Scientist: The target is an endospore coat-associated protein from Paenibacillus.

Target sequence: MVYIKPNRGTGGKGIVKAEMFQSGAKRIYRYKLDTSQRNFSSFDPFFHSLRRVFGKKTYLIQKGIRMLRYKGRPFDVRIMVQKNERGHWEHTGTIGRLAHPNRIVTNYHSGGTPLALRILLSPHLRGPQRKQLENRLSLMGMVVAKHMQSGFPRIKEIGLDVGMDRHKTPWIFEVNSQPDPFIFLKLNKPSVFRRIFKLTRLHGRFRRFPLVSKKRR

Starting minibinder: MSAEQQIVYLMLMLYSYQQELRRIDDDDPEADRLRRKIEYYKRRLRAQLKENDPDVTDDEAREYVEAVVASMSSDDSSDSPGNIKIRIAIPWR

The predicted pose of the binder on its target:
Amino acid sequence: MVYIKPNRGTGGKGIVKAEMFQSGAKRIYRYKLDTSQRNFSSFDPFFHSLRRVFGKKTYLIQKGIRMLRYKGRPFDVRIMVQKNERGHWEHTGTIGRLAHPNRIVTNYHSGGTPLALRILLSPHLRGPQRKQLENRLSLMGMVVAKHMQSGFPRIKEIGLDVGMDRHKTPWIFEVNSQPDPFIFLKLNKPSVFRRIFKLTRLHGRFRRFPLVSKKRR
Amino acid sequence: MSAEQQIVYLMLMLYSYQQELRRIDDDDPEADRLRRKIEYYKRRLRAQLKENDPDVTDDEAREYVEAVVASMSSDDSSDSPGNIKIRIAIPWR
């Protein structure tokens, strides 16, 4: 199940609840918009229907969003949330991606230059306000992870791609269930990558990778 | 430096050179230098993996390193059958 939380000014209307579940031998994909509900027996029709509901709205919003810039270049944010060893969702990392200088791209998918979010936010927010925004992004990631798990019970990780407008409102552009851990190598905090990669391995990707030394006896 | 810290350093070097290689044309004179750097750090990573776990064979070390490098070469596993990707533009207040 995936929930998309609307702007607080809307009073909660416009929330789309998306879920997938097993009913006997059948897999059902469902989304709800206000009082309307649609069910699908396979993923492709479900995804295309859901995209039509949000695709045009997403396109128009992205086209109109003036994302924050650093040295004249737009940036987005990758937020990593993973189930830990105790089965709880944990915000494991946040990293910025600065758009390449030779590209006219507002797309969060482009391979930008990885930088700590603190650096990218430095022209926009001072320490206490930056920390408040970082806490807000952490909480958002945890809420989205729980919603994704409700619809997709086997998910153990998500990566969120987020842009921020001039009012510092976060905009979720993408949620991905197999997020790349290696971008976090570019932070000057190796412990962040180590934690992320440990949990990535716990959940089956690179499971047998021998990250720590076994002492010979 | 701990065995884990050494692995993280080698992965950082691989990731950095892979990103540089992605940004240039295949026929750029710099491309051959970057490919040699990547091969050097792949060899060092394989050696470190075998030192970390004596049960790891040469073939397994190659497999592990190639899987890491393959993952570094793509933005998320968007084409993987198990990946769920949802593209939406929604404000969060």

Colleague: All structures and outcomes here are computed, with no measurement of binding behind them.

Scientist: What does the replacement L12I do in the binder's first helix?

Colleague: L12 rests against the target's L185. The replacement is predicted to be harmful, and the binder can no longer be placed with confidence. Isoleucine branches right beside the backbone, which may suit this helical position poorly.

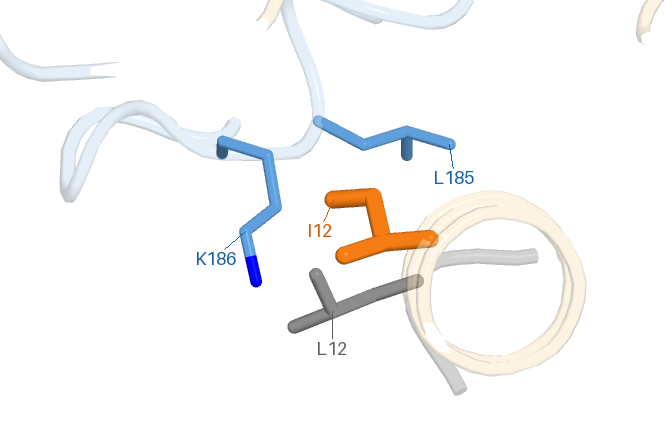
L12I laid onto the earlier pose near target L185 and K186, with the old side chain gray, the new one orange and target residues blue. Here and below, any dashes link polar atoms that lie close in one sampled model; the description keeps to bonds found in a majority of the models.

Scientist: What about E4T with A89R, again on the starting design?

Colleague: The binder's E4 lies against target R194, L211 and V212, and its A89 against target F173. Together the replacements are predicted to be very harmful, leaving no dependable pose. Threonine may be too short, or arginine too bulky, but the effects cannot be separated.

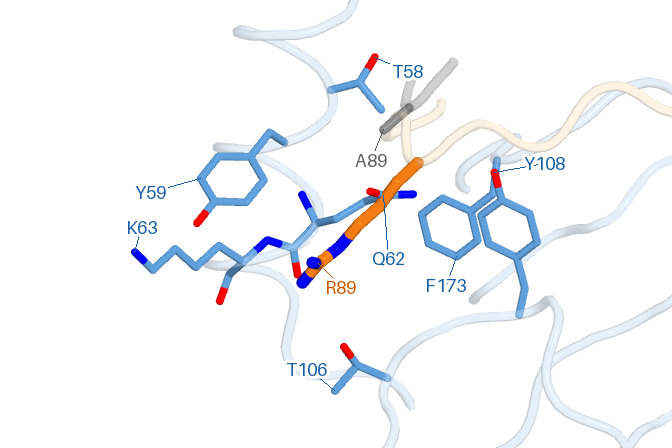
A89R laid onto the earlier pose, near target Q62, K63 and F173.

Scientist: And Q5E, V68M and K85L together?

Colleague: Binder Q5 grazes target R194, V68 contacts target F182, F206 and F209, and K85 forms a salt bridge with target E174. The set is predicted to be harmless. E5 still grazes R194, M68 keeps F182 and F209, and L85 lies against target E174 and N176. The salt bridge seems dispensable in this combination, so the starting design stays.

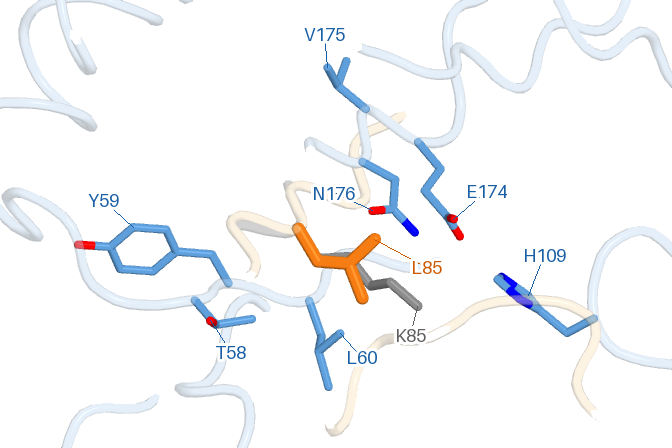
K85L near target E174, V175 and N176.

Scientist: How does A3Q fare, near the start of the binder?

Colleague: A3 sits against the target's S213, and the prediction is that replacing it is harmful. Q3 only brushes S213. Despite small gains elsewhere, binder L49 and N52 lose contacts with target P210, and N52 also with V212. The longer side chain may disturb how this target loop settles against the binder.

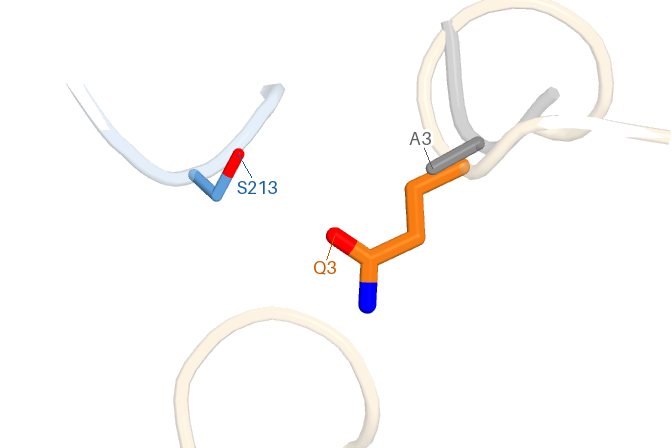
A3Q beside target S213.

Scientist: What happens with S73A in the binder's third helix?

Colleague: S73 has no lasting contact with the target. The replacement is predicted to be helpful, making this the best design so far. A73 makes no steady contact either, though binder I7 now reaches target F209. Alanine favors helices more than serine does, so it may steady the helix that meets target F182.

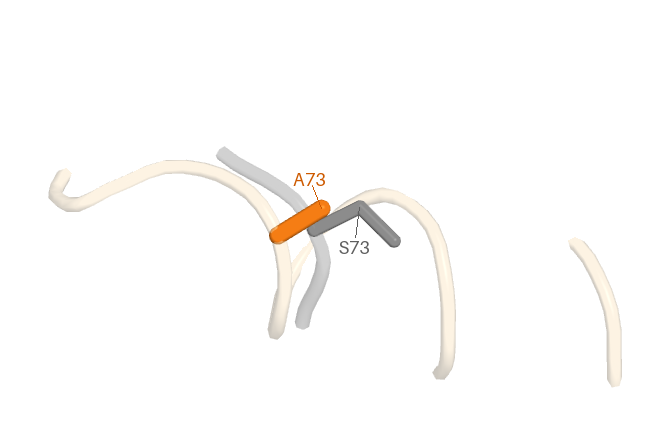
S73A, with no target residue close enough to be drawn.

Scientist: With A73 carried forward, what do N83D and I90V do?

Colleague: Binder N83 hydrogen-bonds to target S177 and the backbone of Q178, while I90 pairs its backbone with target I172. This design is predicted to be harmful. D83 bonds to Q178 but loses S177, and V90 keeps the pairing and adds contact with target M20. Other contacts appear too, so the interface offers no clear explanation, and neither replacement can be singled out.

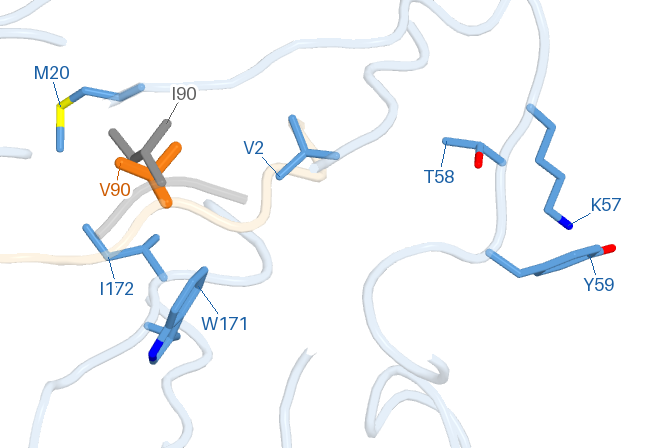
I90V near target M20, W171 and I172.

Scientist: Suppose the best design so far takes M72W and S77A.

Colleague: Binder M72 leans on target F182, and S77 just skims target Q178, D180 and R205. The predicted effect is very harmful, with no convincing placement of the binder. A rigid tryptophan might crowd F182 where flexible methionine fits, although losing the serine could also contribute.

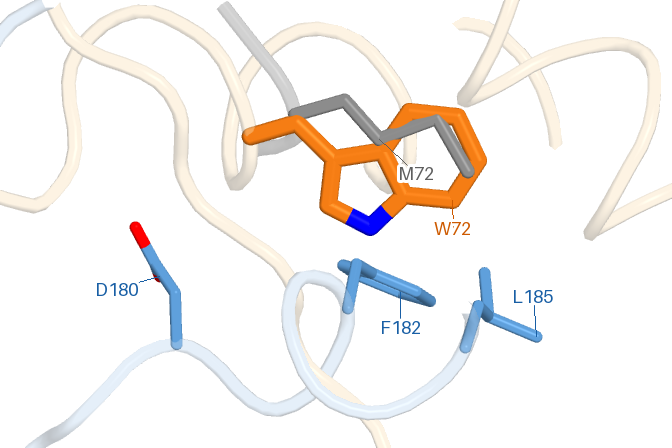
M72W laid onto the earlier pose, near target D180, F182 and L185.

Scientist: What about M11N, N52D and Y64E?

Colleague: Binder M11 nestles among target F182, L185, F193, F197 and F209. N52 hydrogen-bonds to the target's backbone at P210, L211 and K214, and Y64 covers target R208, F209 and P210. The combination is predicted to be severely harmful, and no reliable pose emerges. Polar groups replace greasy surfaces, and aspartate lacks asparagine's side-chain hydrogen-bond donor. Any of these could be responsible.

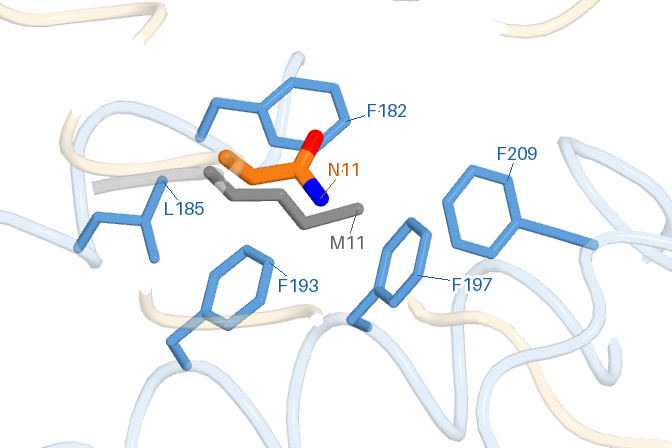
M11N laid onto the earlier pose, among target F182, L185, F193, F197 and F209.

Scientist: What if I86G removes a side chain from the binder's first strand?

Colleague: I86 touches target M148 and pairs its backbone with target V175. The replacement is predicted to be harmless, though it is not kept. G86 loses M148 but preserves the backbone hydrogen bonding, which suggests that strand pairing matters more here than the side chain.

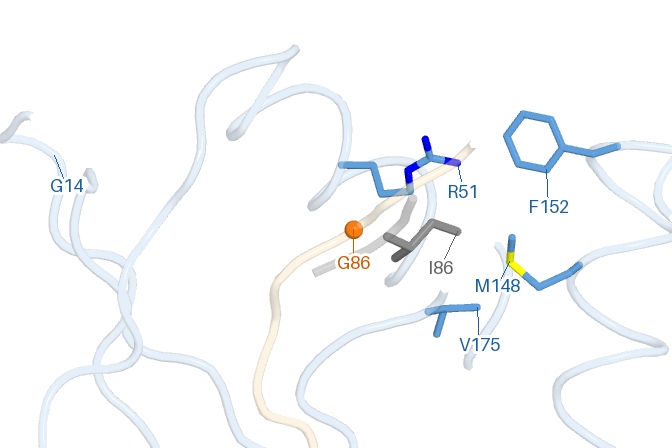
I86G near target M148, F152 and V175.

Scientist: How does N83Y compare with the best design so far?

Colleague: Binder N83 has those hydrogen bonds to target S177 and Q178, and also rests against Q178. Tyrosine is predicted to be neutral here and is not adopted. It stays against Q178 and bonds to target N176 instead, so this loop position appears to have room for a ring.

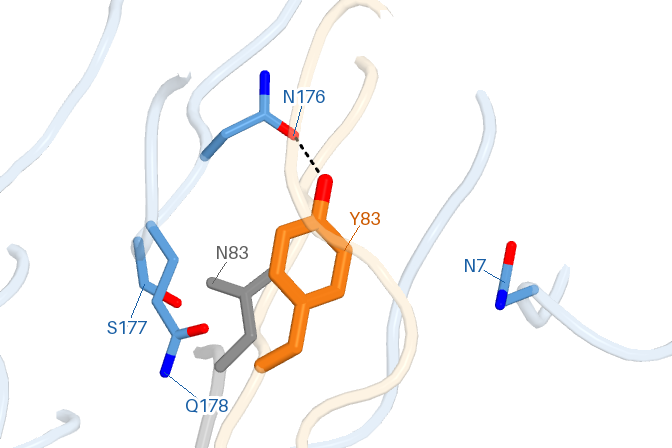
N83Y near target N176, S177 and Q178.

Scientist: And I84N with A89Y?

Colleague: Binder I84 contacts target F152, I155 and S177, with backbone hydrogen bonds to S177. In this design's parent, A89 only grazes target T58 and W171 to F173. The pair is predicted to be very harmful, and the binder's position becomes uncertain. Asparagine may give up useful hydrophobic contact, or tyrosine may crowd the strand, as arginine might have done.

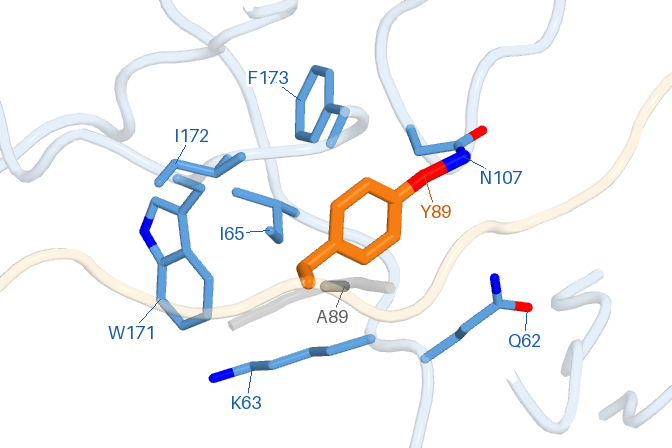
A89Y near target Q62, K63, W171 and F173.

Scientist: What does N83L do, given binder N83's bonds to target S177 and Q178?

Colleague: It is predicted to be harmless, leaving the best design so far unchanged. Leucine still lies against Q178 but cannot make those side-chain hydrogen bonds, so they seem optional. Their loss is therefore unlikely to explain the result of N83D with I90V.

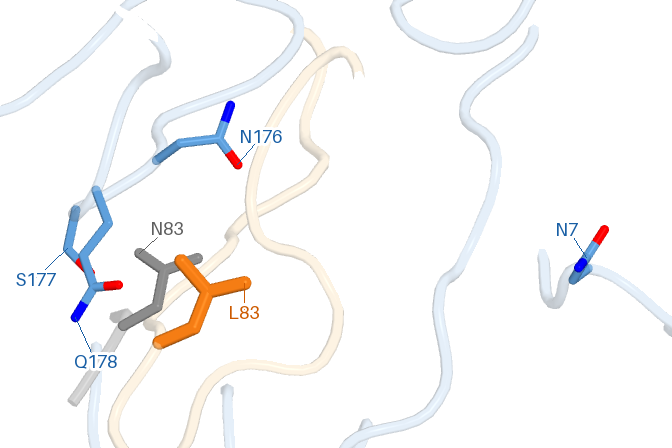
N83L near target N176, S177 and Q178.

Scientist: What comes of Q19M with I90R?

Colleague: Binder Q19 hardly reaches target G112, and I90 pairs through its backbone with target I172. These replacements are predicted to be helpful, and both enter the best design so far. M19 settles against target P114, R90 keeps the pairing, and binder Y64 gains a hydrogen bond to the backbone of target R208. Methionine against a proline ring is a plausible hydrophobic gain, but the credit belongs to the pair.

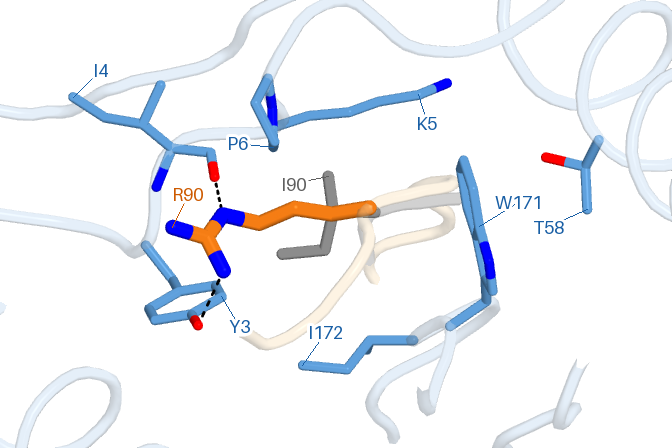
I90R near target Y3, K5, W171 and I172.

Scientist: Building on that, what about I88L?

Colleague: Binder I88 touches target I172 and pairs its backbone with target F173. The change is predicted to be harmless and is not carried forward. Leucine preserves both interactions, so either branching pattern seems to fit.

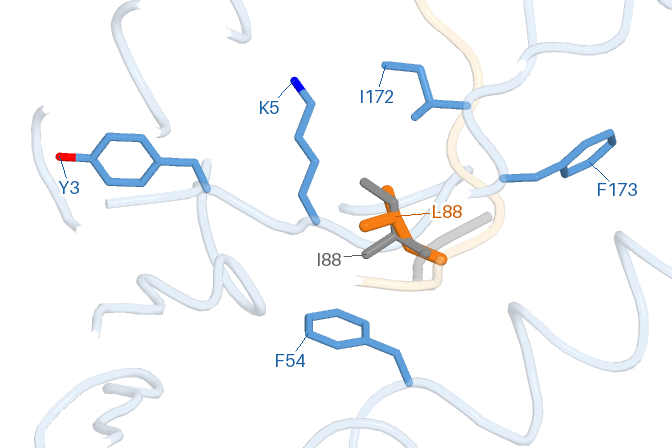
I88L near target I172 and F173.

Scientist: And L12K, N83L and K85Y together?

Colleague: Binder L12 contacts target L185, N83 bonds to target S177 and Q178, and K85 touches target N176 and forms a salt bridge with E174. Overall they are predicted to be neutral, so none is kept. The pose shifts: L83 loses steady contact, Y85 moves onto target L60, and binder I84 loses its backbone bonds to S177. K12 still touches L185, perhaps through its unbranched carbon chain, which fits the idea that isoleucine's shape is unwelcome there.

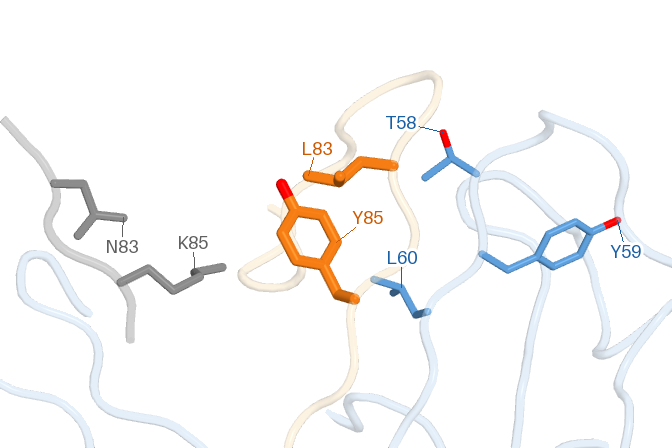
K85Y and N83L, with the old binder laid onto the new pose, near target T58, Y59 and L60.

Scientist: How do M11L, D75G and A89N fare?

Colleague: Binder M11 fills the hydrophobic patch around target F182 and F193, D75 touches and hydrogen-bonds to target H109, and A89 skims target I61, W171 and I172. The set is predicted to be helpful and becomes the best design so far. L11 keeps target F182, L185 and F193 but loses F197 and F209. G75 only brushes target H109 and D180, while N89 meets target F173. Glycine may let the loop relax, and binder D76 is no longer close to the like-charged target E174, but no replacement is isolated.

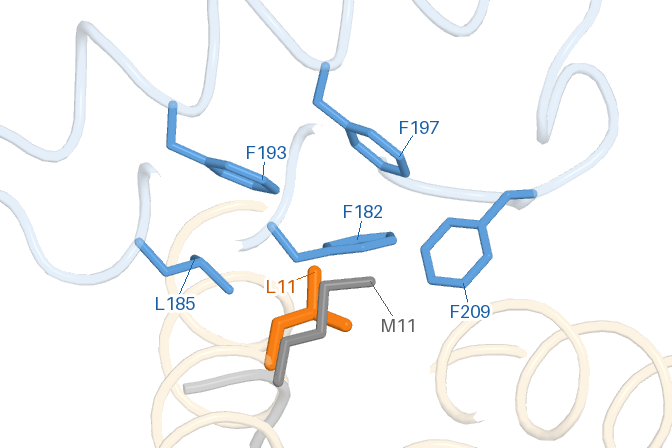
M11L among target F182, L185, F193, F197 and F209.

Scientist: With those in place, what about S16Q and P91R?

Colleague: Binder S16 hydrogen-bonds to target K186, and P91 rests on target W171. The prediction is that the pair is harmless. Q16 keeps the bond, and R91 keeps W171 while adding target T169. Binder Y15 and R22 lose contact with target Y108, so gains and losses may cancel, and neither replacement is kept.

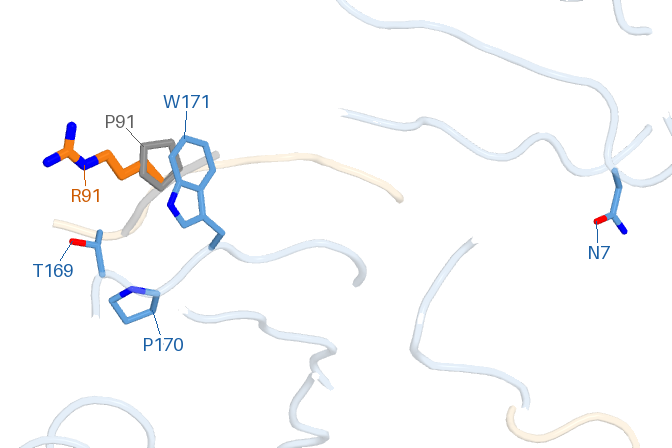
P91R near target T169, P170 and W171.

Scientist: Which design is best overall?

Colleague: The one carrying M11L, Q19M, S73A, D75G, A89N and I90R. It is predicted to be a large improvement on the start, with a confidently modelled interface.

Final sequence: MSAEQQIVYLLLMLYSYQMELRRIDDDDPEADRLRRKIEYYKRRLRAQLKENDPDVTDDEAREYVEAVVASMASGDSSDSPGNIKIRINRPWR

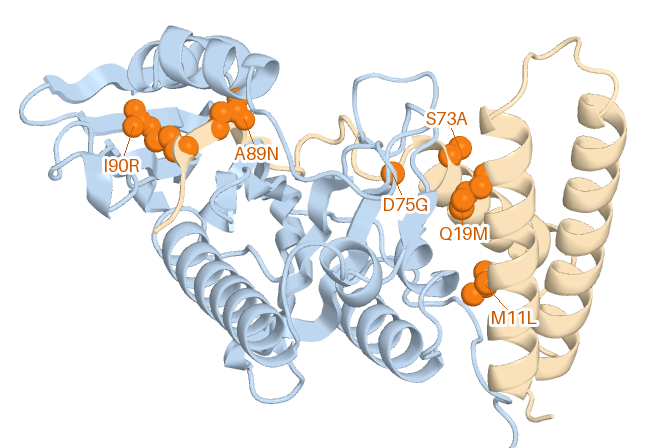
The whole final complex, with the target pale blue, the binder pale orange and side chains that differ from the start as orange spheres.

Scientist: So what does this target want from a binder?

Colleague: The predictions favor hydrophobic cover for the target's F182, L185, F193 and F209, supplied by binder I7, V8, L11, Y15, L49, Y64, V68 and M72. Position 11 works with leucine or methionine, and M19 extends the cover to target P114. Binder N52 holds the backbone of the target's P210 to K214 loop, and a small residue suits position 3 nearby. Alanine is preferred to serine at 73.

They also favor an extended binder segment whose backbone pairs with target S177, V175, F173, I172 and P170. Binder I84 contacts target F152 at one end, and W92 meets target M140, V143 and V144 at the other. Side chains at binder positions 83, 85, 86 and 88 look more forgiving.

The clearest replacements to avoid are L12I and A3Q. Bulky residues at 72 or 89, polar ones at 11, 64 or 84, aspartate at 52 and threonine at 4 also warrant caution, as does N83D with I90V, though all of these are predicted to be harmful only in designs with several replacements.